Fitting a minibinder to the greasy strand face of a Cupin 2 conserved barrel domain protein

The target is a Cupin 2 conserved barrel domain protein from Eubacteriales, and the binder is an 89-residue minibinder. The site poses a familiar problem. Its middle is a sheet surface rich in nonpolar and aromatic side chains, which rewards a binder that buries matching bulk against it. Its edges are loops, where backbone groups and a tyrosine are also on offer. Too little bulk leaves the middle uncovered, and too much may not fit.

Target sequence: MEKIVIANREHTPARHEEHGAYTFDKHLIVPKRAENRCTVAIMEVPPHKAAFPYHYHMNITEVFYIISGCGRLETPDGEKTVAAGDVLVFPCGESGAHRLWNTSDTEPLVYLDCDTTAAADVAFYPHSGKAGLLLEGQPGTFFPLSGAVNYYQNDPDA
Starting binder sequence: MEVLDKITDELLKYEIGDYEFYVVFFKDNDPDDDDDTLYIFAKNKETDEASFHIVKVPKSEVRGKTPEEFRDFVAEIVIKILKELLKKQ

The predicted pose of the binder on its target:
């Protein structure tokens, strides 16, 4: 990103996705590229929906700023209520796991979503038992976590 | 002063037979931990079967290797995983 970006959600096209309870509009402002060092979007989530499943990143820090609406944030330490004006910072690793629900019956939850970027990242999705390989310039690829936990415990050559 | 745990920028890719492997190396900077971690993603290009493998490797086996030595070390691990995947066919 070589120049200053000035954008407004009202004049930025949205990509809409709907996957049951995971429903959102994403207004992309700064695309996910390693040279940008961050990716920036404004998210809109309709009543009683979330944008993404409960997850954490190994190489990405995420920052949300709640522009309007209210939500319920799931974290490793329990659920927390969030509202307009709150800044949410999700570190790398298990301690940064999160899922954000819109708790309003009528109003959208609108938040700034700013993530650091990396050429490669690994995400974990504890509720569905999978890992994501996240490579710059490619769609994410998702892999089931095998139930064979002893495979990893004794020897890397086993 | 401690460096936080982090993924390195060394992404390795191997193509062997019908399989592709992606390996992401995670350096563990906790001085009390003797191991680093390889995150190994395997996919069979013909069947789309996919698997994910977490391999702990001793720091003594991986720290200080040249890029070529590290690639060869990881290749041996990938081959062992491939042999296990082929047994399930």
């Amino acid at each position: 990103m070589e120049k200053i970006v000035i954008a407004n959600r009202e004049h930025t096209p949205a990509r809409h996705e709907e996957h049951g309870a995971y429903t959102f509009d994403k207004h992309l402002i700064v695309p996910k590229r390693a040279e940008n060092r961050c990716t920036v979007a404004i998210m809109e989530v309709p009543p009683h929906k979330a944008a993404f499943p409960y997850h954490y990143h190994m190489n990405i820090t995420e920052v949300f700023y709640i522009i309007s609406g209210c939500g319920r944030l799931e974290t490793p330490d329990g659920e927390k209520t969030v509202a307009a004006g709150d800044v949410l910072v999700f570190p790398c690793g298990e301690s940064g796991a999160h899922r954000l629900w819109n708790t309003s019956d009528t109003e959208p939850l609108v938040y700034l979503d700013c993530d650091t970027t990396a050429a490669a990242d690994v995400a974990f999705y504890p509720h569905s038992g999978k890992a994501g390989l996240l490579l710059e310039g490619q769609p994410g690829t998702f892999f089931p976590l095998s139930g064979a936990v002893n495979y990893y415990q004794n020897d890397p050559d086993a | 002063m401690e460096v936080l745990d982090k993924i390195t920028d060394e992404l390795l890719k191997y193509e062997i037979g019908d399989y592709e492997f992606y390996v992401v190396f995670f350096k563990d900077n906790d001085p009390d931990d003797d191991d680093d971690t390889l995150y190994i993603f395997a996919k069979n290009k013909e069947t789309d079967e996919a698997s994910f493998h977490i391999v702990k490797v001793p720091k003594s086996e991986v720290r200080g290797k040249t890029p070529e030595e590290f690639r060869d070390f990881v290749a041996e691990i990938v081959i062992k995983i491939l042999k296990e995947l082929l047994k399930k066919q």

On the target, the strand residues Val122, Phe124, Ala131, Leu133, Leu135 and Phe143 form most of the nonpolar surface, with Met58 and Asn59 on a nearby loop and Ala148, Val149 and Tyr151 on another. The starting binder met them mainly with three strands. Tyr22, Val24 and Phe26 lay on strand 2, Tyr39 and Phe41 on strand 3, and Ala50 and Phe52 on strand 4, while Ile7 and Leu11 added contacts from the first helix and the loop after it. The structures and the outcomes below both come from computer prediction, judged at the binding interface, and nothing here was measured. All mutations are in the binder, and each step is compared with the parent sequence, meaning the best design up to that point.

1. The first step combined L11A, in the loop after helix 1, with S51F, on strand 4. Predicted affinity rose, and the pair became part of the parent sequence. Leu11 had packed against the target's Leu135; the smaller Ala11 made only light contact with the target's Ala120 and Leu135. Residue 51 lay at the edge of the target's Phe143 both before and after. The binder also shifted in its docking, and Tyr39 gained packing on the target's Met58. A smaller residue at 11 may have allowed that shift, but the two mutations were not separated.

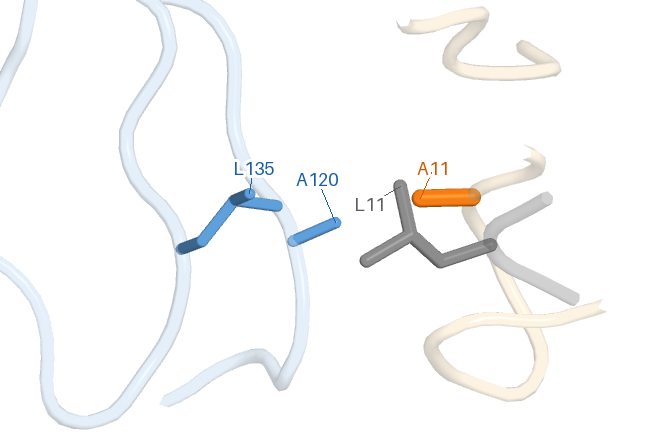
Close-up of L11A, with the old side chain in gray, the new one in orange and the target's Ala120 and Leu135 in blue. These views use one predicted model apiece and draw its polar contacts as dashes; the text follows the consensus of the predictions, so the two can differ.

2. Next came F52Q, H53S and I54L, three neighbors on strand 4. The combination was computed to be strongly unfavorable, so the parent sequence stayed as it was. In the parent, Phe52 packed on the target's Phe124, Ala131 and Leu145, and its backbone hydrogen-bonded to Ser146. Ile54 packed on the target's Ala148 and paired backbone to backbone with Val149, while His53 only grazed Ser146. With the three changes, the model no longer gave a docking that could be trusted. Swapping an aromatic ring for a polar amide in a nonpolar pocket is a likely contributor, though the step cannot assign the blame.

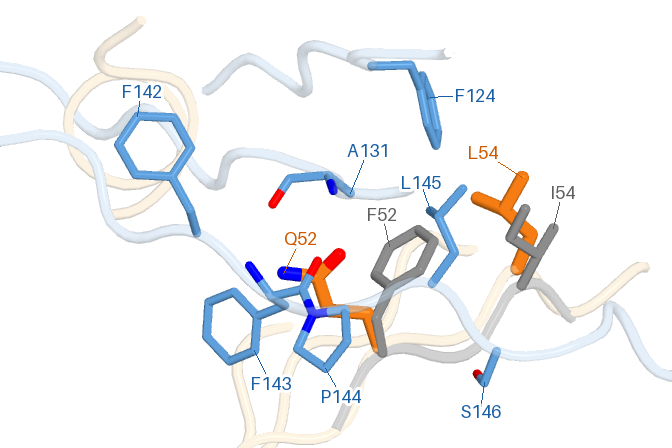
Close-up of F52Q and I54L, with the variant laid onto the earlier design's pose and the target's Phe124, Ala131, Phe142, Phe143, Pro144, Leu145 and Ser146 drawn.

3. This step changed three residues on the central strands: Y39M, F41A and F52T. The modelled interface deteriorated badly, and the changes were dropped. Tyr39 had covered the target's Met58, Val122 and Phe124; Phe41 had covered Val122, Ala131, Gly132, Leu133 and Phe143; Phe52 had filled the space by Phe124, Ala131 and Leu145. Removing three aromatic rings at once probably stripped away too much nonpolar contact, and the prediction lost its hold on how the two proteins dock. Which loss mattered most cannot be told.

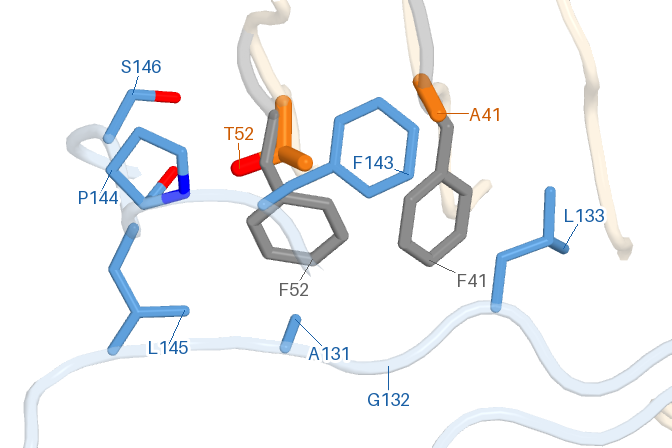
Close-up of F52T and F41A, with the variant laid onto the earlier design's pose and the target's Ala131, Gly132, Leu133, Phe143, Pro144, Leu145 and Ser146 drawn.

4. K56R and P58I were tried together near the end of strand 4. Predicted affinity was essentially unchanged, and the parent sequence was kept. Lys56 had paired through its backbone with the target's Val149 and Tyr151, and Pro58 had packed on Tyr151. Neither replacement held a lasting contact, but the docking shifted and the binder's Val55 took up packing on Tyr151. That new contact may have offset the losses.

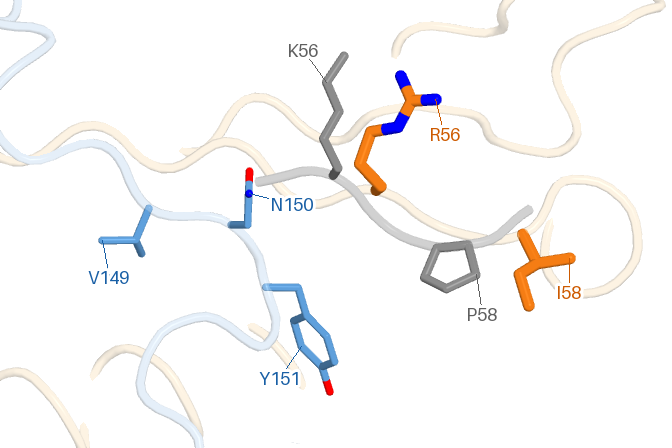
Close-up of K56R and P58I, with the target's Val149, Asn150 and Tyr151 drawn.

5. Here E10R, in the loop after helix 1, accompanied F41W, on strand 3. The pair was computed to be highly unfavorable, and neither was kept. Glu10 had only brushed the target's Ala119 and Ala120, whereas Phe41 sat in the middle of the interface against Val122, Ala131, Gly132, Leu133 and Phe143. No dependable docking came out of the model. Tryptophan is larger than phenylalanine and may have been too big for this spot, but the charge reversal at position 10 came with it and could share the blame.

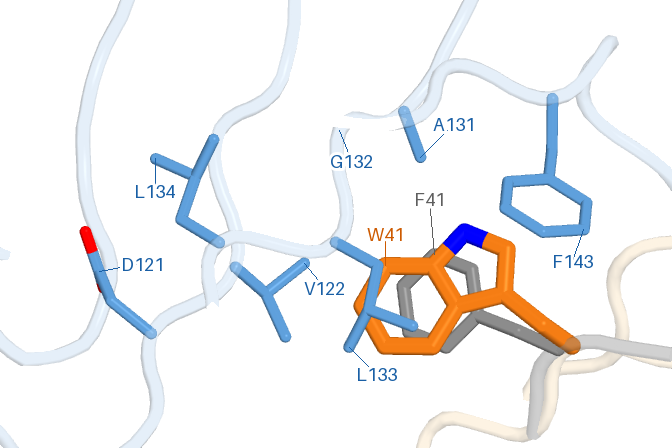
Close-up of F41W, with the variant laid onto the earlier design's pose and the target's Asp121, Val122, Ala131, Gly132, Leu133, Leu134 and Phe143 drawn.

6. Three isoleucines went in at once: A11I in the loop after helix 1, F26I on strand 2 and E61I in a later loop. The modelled interface neither improved nor deteriorated to any real degree, so the parent sequence stood. Ile11 packed more fully on the target's Ala120 and Leu135 than Ala11 had. Ile26 still packed on Met58, as Phe26 did, and residue 61 remained at the margin, near Tyr151 and Tyr152. The extra contact at position 11 brought no visible gain in this combination.

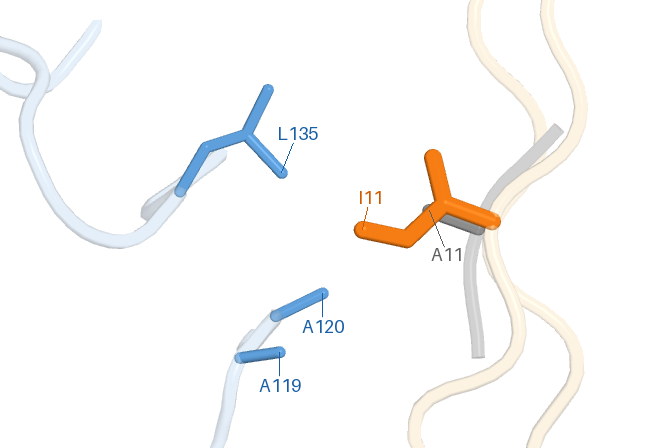
Close-up of A11I, with the target's Ala119, Ala120 and Leu135 drawn.

7. A42Q on strand 3 was joined with F52L on strand 4. Predicted affinity fell sharply, and both were discarded. Ala42 had lightly touched the target's Phe143, while Phe52 packed on Phe124, Ala131 and Leu145. The variant had no reliable docking, so its new contacts cannot be read. Leucine keeps the nonpolar character but lacks the ring, which may leave the pocket less well filled; the larger, polar glutamine beside Phe143 may also have hurt.

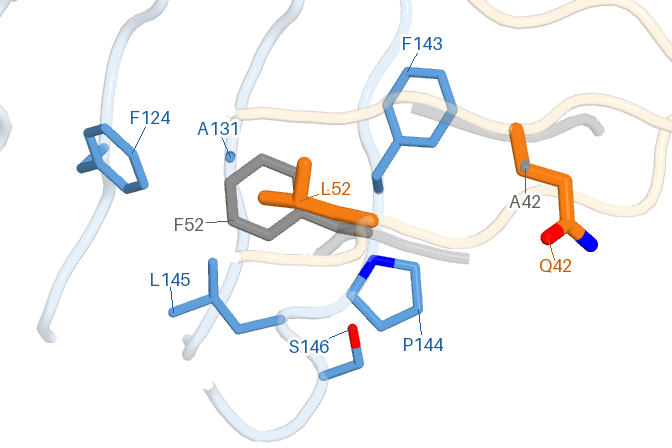
Close-up of F52L and A42Q, with the target's Phe124, Ala131, Phe143, Pro144, Leu145 and Ser146 drawn.

8. F52L returned, this time with R71E on helix 2. The combination was computed to be unfavorable, though less drastically than the previous one, and the parent sequence was retained. This time the docking could be read. Leu52 kept the backbone hydrogen bond to the target's Ser146 but lost the packing on Phe124, Ala131 and Leu145, and Phe41 no longer packed on Ala131. Residue 71 touched nothing on the target in either form, so the lost packing at 52 is the likelier cause, though a charge swap can act at a distance.

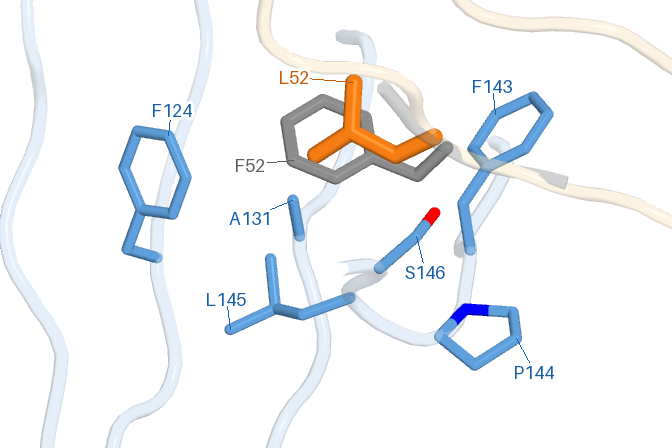
Close-up of F52L, with the target's Phe124, Ala131, Phe143, Pro144, Leu145 and Ser146 drawn.

9. Y39H and F52W altered two aromatic positions on neighboring parts of the sheet. The modelled interface deteriorated severely, and the mutations were not carried forward. Tyr39 had packed on the target's Met58, Val122 and Phe124, and Phe52 on Phe124, Ala131 and Leu145. Both replacements are aromatic, yet the docking became untrustworthy. Histidine is smaller and more polar than tyrosine, and tryptophan is bulkier than phenylalanine, so aromaticity alone was apparently not enough.

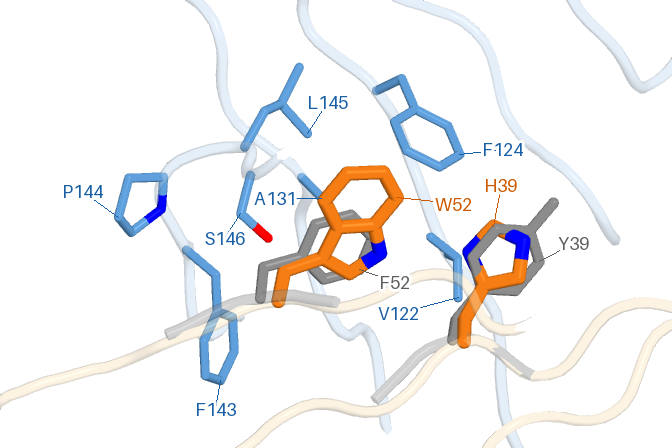
Close-up of F52W and Y39H, with the target's Val122, Phe124, Ala131, Phe143, Pro144, Leu145 and Ser146 drawn.

10. V3K, near the start of the chain, was paired with F26I on strand 2. Predicted affinity rose, and both mutations entered the parent sequence. Residue 3 had no steady contact with the target before or after. Phe26 had packed on the target's Met58; Ile26 packed on Met58 and also on Asn59. A compact, branched side chain seems to suit this loop, but the lysine may have contributed indirectly, and the same F26I had come with no net change in step 6.

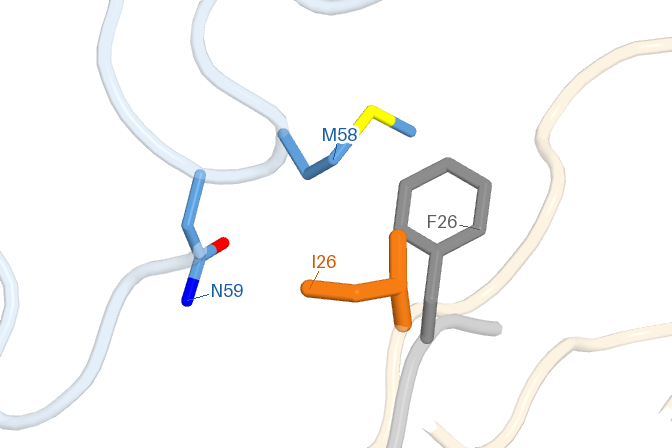
Close-up of F26I, with the target's Met58 and Asn59 drawn.

11. This step joined D9S on helix 1 with A50G and I54E on strand 4. The trio was computed to be favorable and became the new parent sequence. Ser9 grazed the target's Ala119 and Ala120 just as Asp9 had. Ala50 had packed on Phe143, and Gly50 only touched it. Ile54 had packed on Phe124 and Ala148, whereas Glu54 kept just a light contact with Val149. Direct contact therefore shrank while the prediction improved, and the contacts do not explain why.

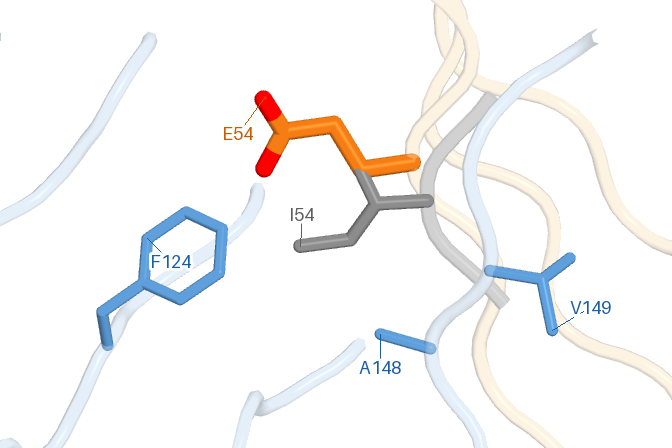
Close-up of I54E, with the target's Phe124, Ala148 and Val149 drawn.

12. E10D, Y39R and F51Y were introduced together, in the loop after helix 1, on strand 3 and on strand 4. Predicted affinity dropped steeply, and the parent sequence was left alone. Glu10 lay lightly by the target's Ala119 and Ala120, and Phe51 by Phe143; Tyr39 was the substantial contact, covering Met58, Val122 and Phe124. The model could not place the variant with any assurance. Putting a positive charge where tyrosine had met nonpolar side chains is a plausible reason, although the other two changes were not tested apart from it.

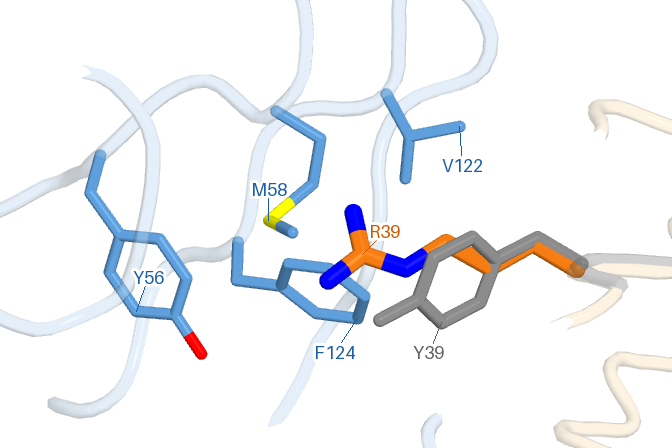
Close-up of Y39R, with the variant laid onto the earlier design's pose and the target's Tyr56, Met58, Val122 and Phe124 drawn.

13. D5E on helix 1 went in with F51H on strand 4. The pair was computed to be very unfavorable, and it was rejected. Residue 5 had no steady contact with the target in either form, and residue 51 touched Phe143 lightly both as phenylalanine and as histidine. The listed contacts thus give no account of so large a drop. Histidine's greater polarity beside a phenylalanine is one possible factor.

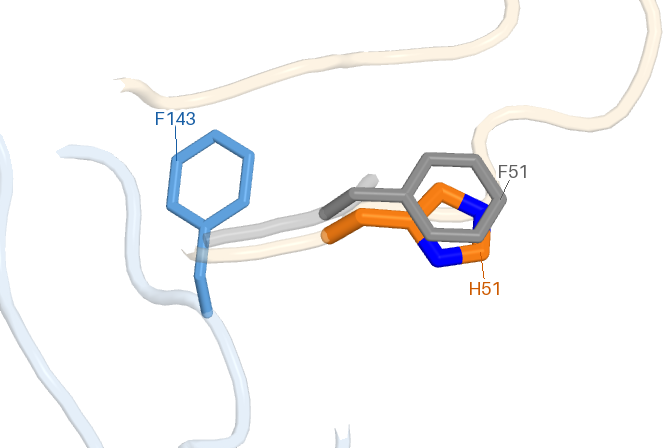
Close-up of F51H, with the target's Phe143 drawn.

14. K43S on strand 3 was combined with G50D and F52M on strand 4. The modelled interface deteriorated greatly, and all three were dropped. Lys43 had touched the target's Thr141 and Phe143, and Gly50 had touched Phe143. Phe52 was by now packing on Phe124, Ala131, Leu145 and Ala148. No credible docking remained. Methionine is nonpolar but has no ring, and aspartate brings a charge close to Phe143; either could have done harm.

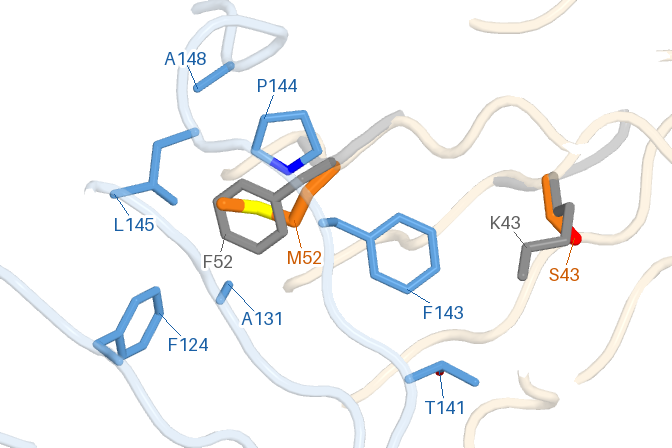
Close-up of F52M and K43S, with the variant laid onto the earlier design's pose and the target's Phe124, Ala131, Thr141, Phe143, Pro144, Leu145 and Ala148 drawn.

15. D33A, in a loop, accompanied H53R on strand 4. Predicted affinity held level, so the parent sequence remained. Residue 33 had no steady contact with the target in either form. His53 had lightly touched Gly147 and Val149, while Arg53 formed a hydrogen bond to Ser146. That extra bond brought no net benefit, perhaps because gaining a polar contact at the edge also costs the groups involved their contact with water.

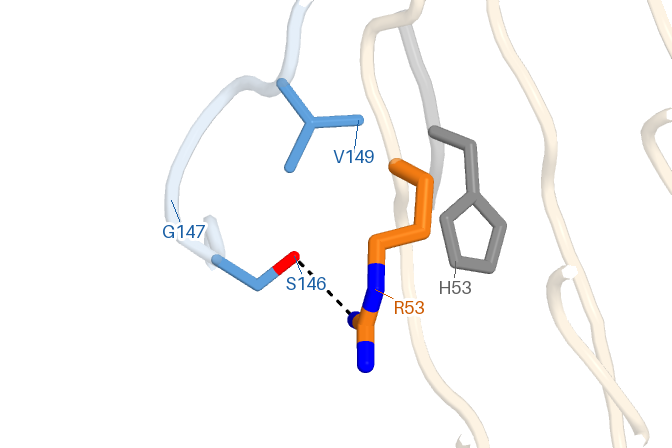
Close-up of H53R, with the target's Ser146, Gly147 and Val149 drawn.

16. T8D on helix 1 was tried with E84K on helix 2. The combination was computed to be unfavorable, and the parent sequence was kept. Residue 8 did not steadily touch the target before or after. Glu84 had brushed Asn154, and Lys84 instead packed on Tyr151. On contacts alone this looks like a gain, so they do not explain the decline. Both mutations change the binder's charge, which may matter beyond direct contact.

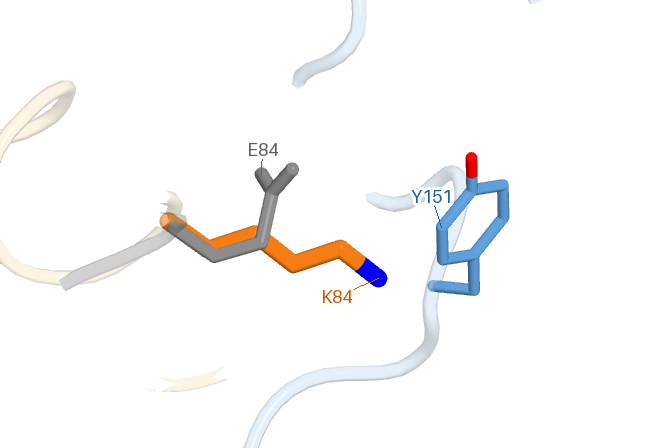
Close-up of E84K, with the old binder laid onto the new pose and the target's Tyr151 drawn.

17. A11G, in the loop after helix 1, was combined with K88I near the end of the chain. Predicted affinity fell heavily, and neither mutation was retained. Ala11 had lightly touched the target's Ala120 and Leu135; Gly11 touched nothing steadily. Val24 also lost its packing on Ala120, although the backbone of Phe52 gained a hydrogen bond to Ser146. Residue 88 made no steady contact in either form. Glycine has no side chain to offer and makes a loop more flexible, which may have loosened this corner.

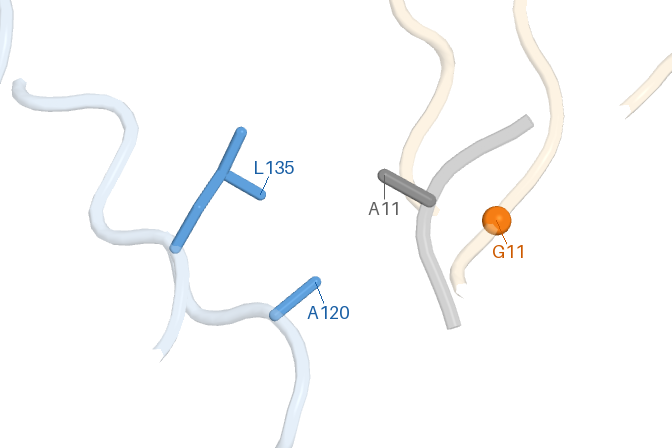
Close-up of A11G, with the target's Ala120 and Leu135 drawn.

18. The last step put A11S together with E84K. The modelled interface deteriorated markedly, and the parent sequence was unchanged. Ser11 kept the same light contacts with the target's Ala120 and Leu135 that Ala11 had made. Lys84 lost the touch on Asn154 and, unlike in step 16, found no steady partner, while the whole docking shifted. Serine's polarity may suit this nonpolar patch less well, but E84K had also been part of an earlier decline, so the cause stays open.

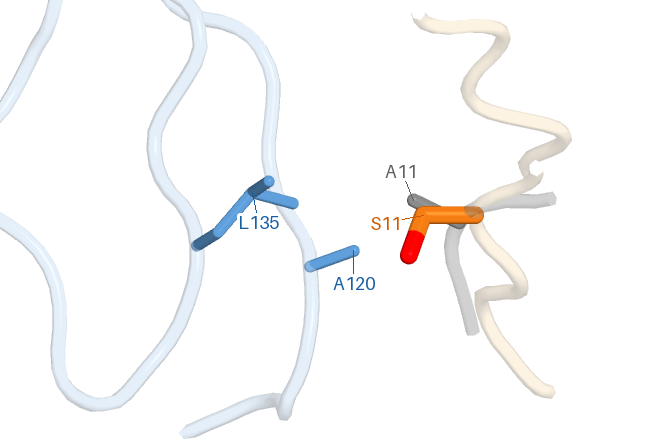
Close-up of A11S, with the target's Ala120 and Leu135 drawn.

The best design overall was therefore the parent sequence set at step 11, carrying V3K, D9S, L11A, F26I, A50G, S51F and I54E. Its predicted affinity was far above that of the starting binder, and its modelled interface was a confident one.

Final binder sequence: MEKLDKITSEALKYEIGDYEFYVVFIKDNDPDDDDDTLYIFAKNKETDEGFFHEVKVPKSEVRGKTPEEFRDFVAEIVIKILKELLKKQ

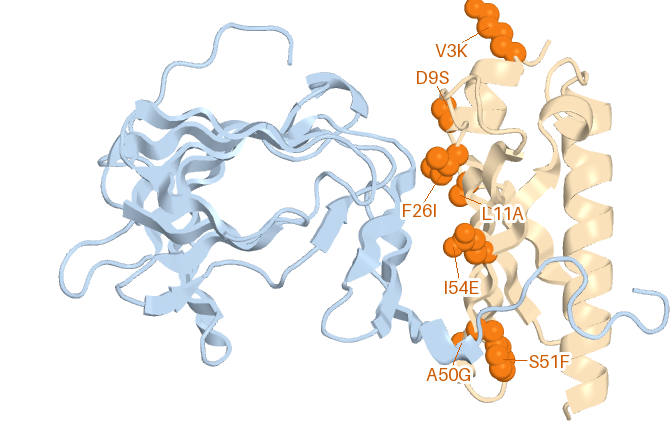
The whole final complex, with the target in pale blue, the binder in pale orange and the side chains that differ from the start shown as orange spheres.

What the predictions favor is a binder that covers the target's nonpolar strands with well-sized side chains. Phe52 appears central, packing on the target's Phe124, Ala131, Leu145 and Ala148. Glutamine, threonine, leucine, methionine and tryptophan all came with declines there, always alongside other changes, and the clearest hint is leucine paired with a mutation that touched nothing. Phe41, against Val122, Gly132, Leu133 and Phe143, seems to want to stay phenylalanine, since alanine and tryptophan both arrived in failing combinations. Tyr39, over Met58, Val122 and Phe124, likewise had no successful substitute among methionine, histidine and arginine.

Around that core, size and polarity need care. Position 26 accepts isoleucine against Met58. Position 11 seems to favor a small nonpolar residue: alanine came with a gain and isoleucine with no change, while glycine and serine came with large losses. Phenylalanine is the best supported choice at 51, beside Phe143, as tyrosine and histidine both came with steep drops. Glycine was tolerated at 50, whereas aspartate appeared only in a failure. Glutamate at 54 shows that losing some packing at the edge need not hurt. Tyr22 and Val24, on Leu133, Leu135, Ala120 and Val122, and Val55, Ile77 and Lys80, which all meet Tyr151, belong to the final interface but were never varied, so their importance is only presumed. The main things to avoid are polar or charged side chains in the nonpolar center, oversized rings at 41 and 52, and the assumption that one more contact at the rim will raise predicted affinity.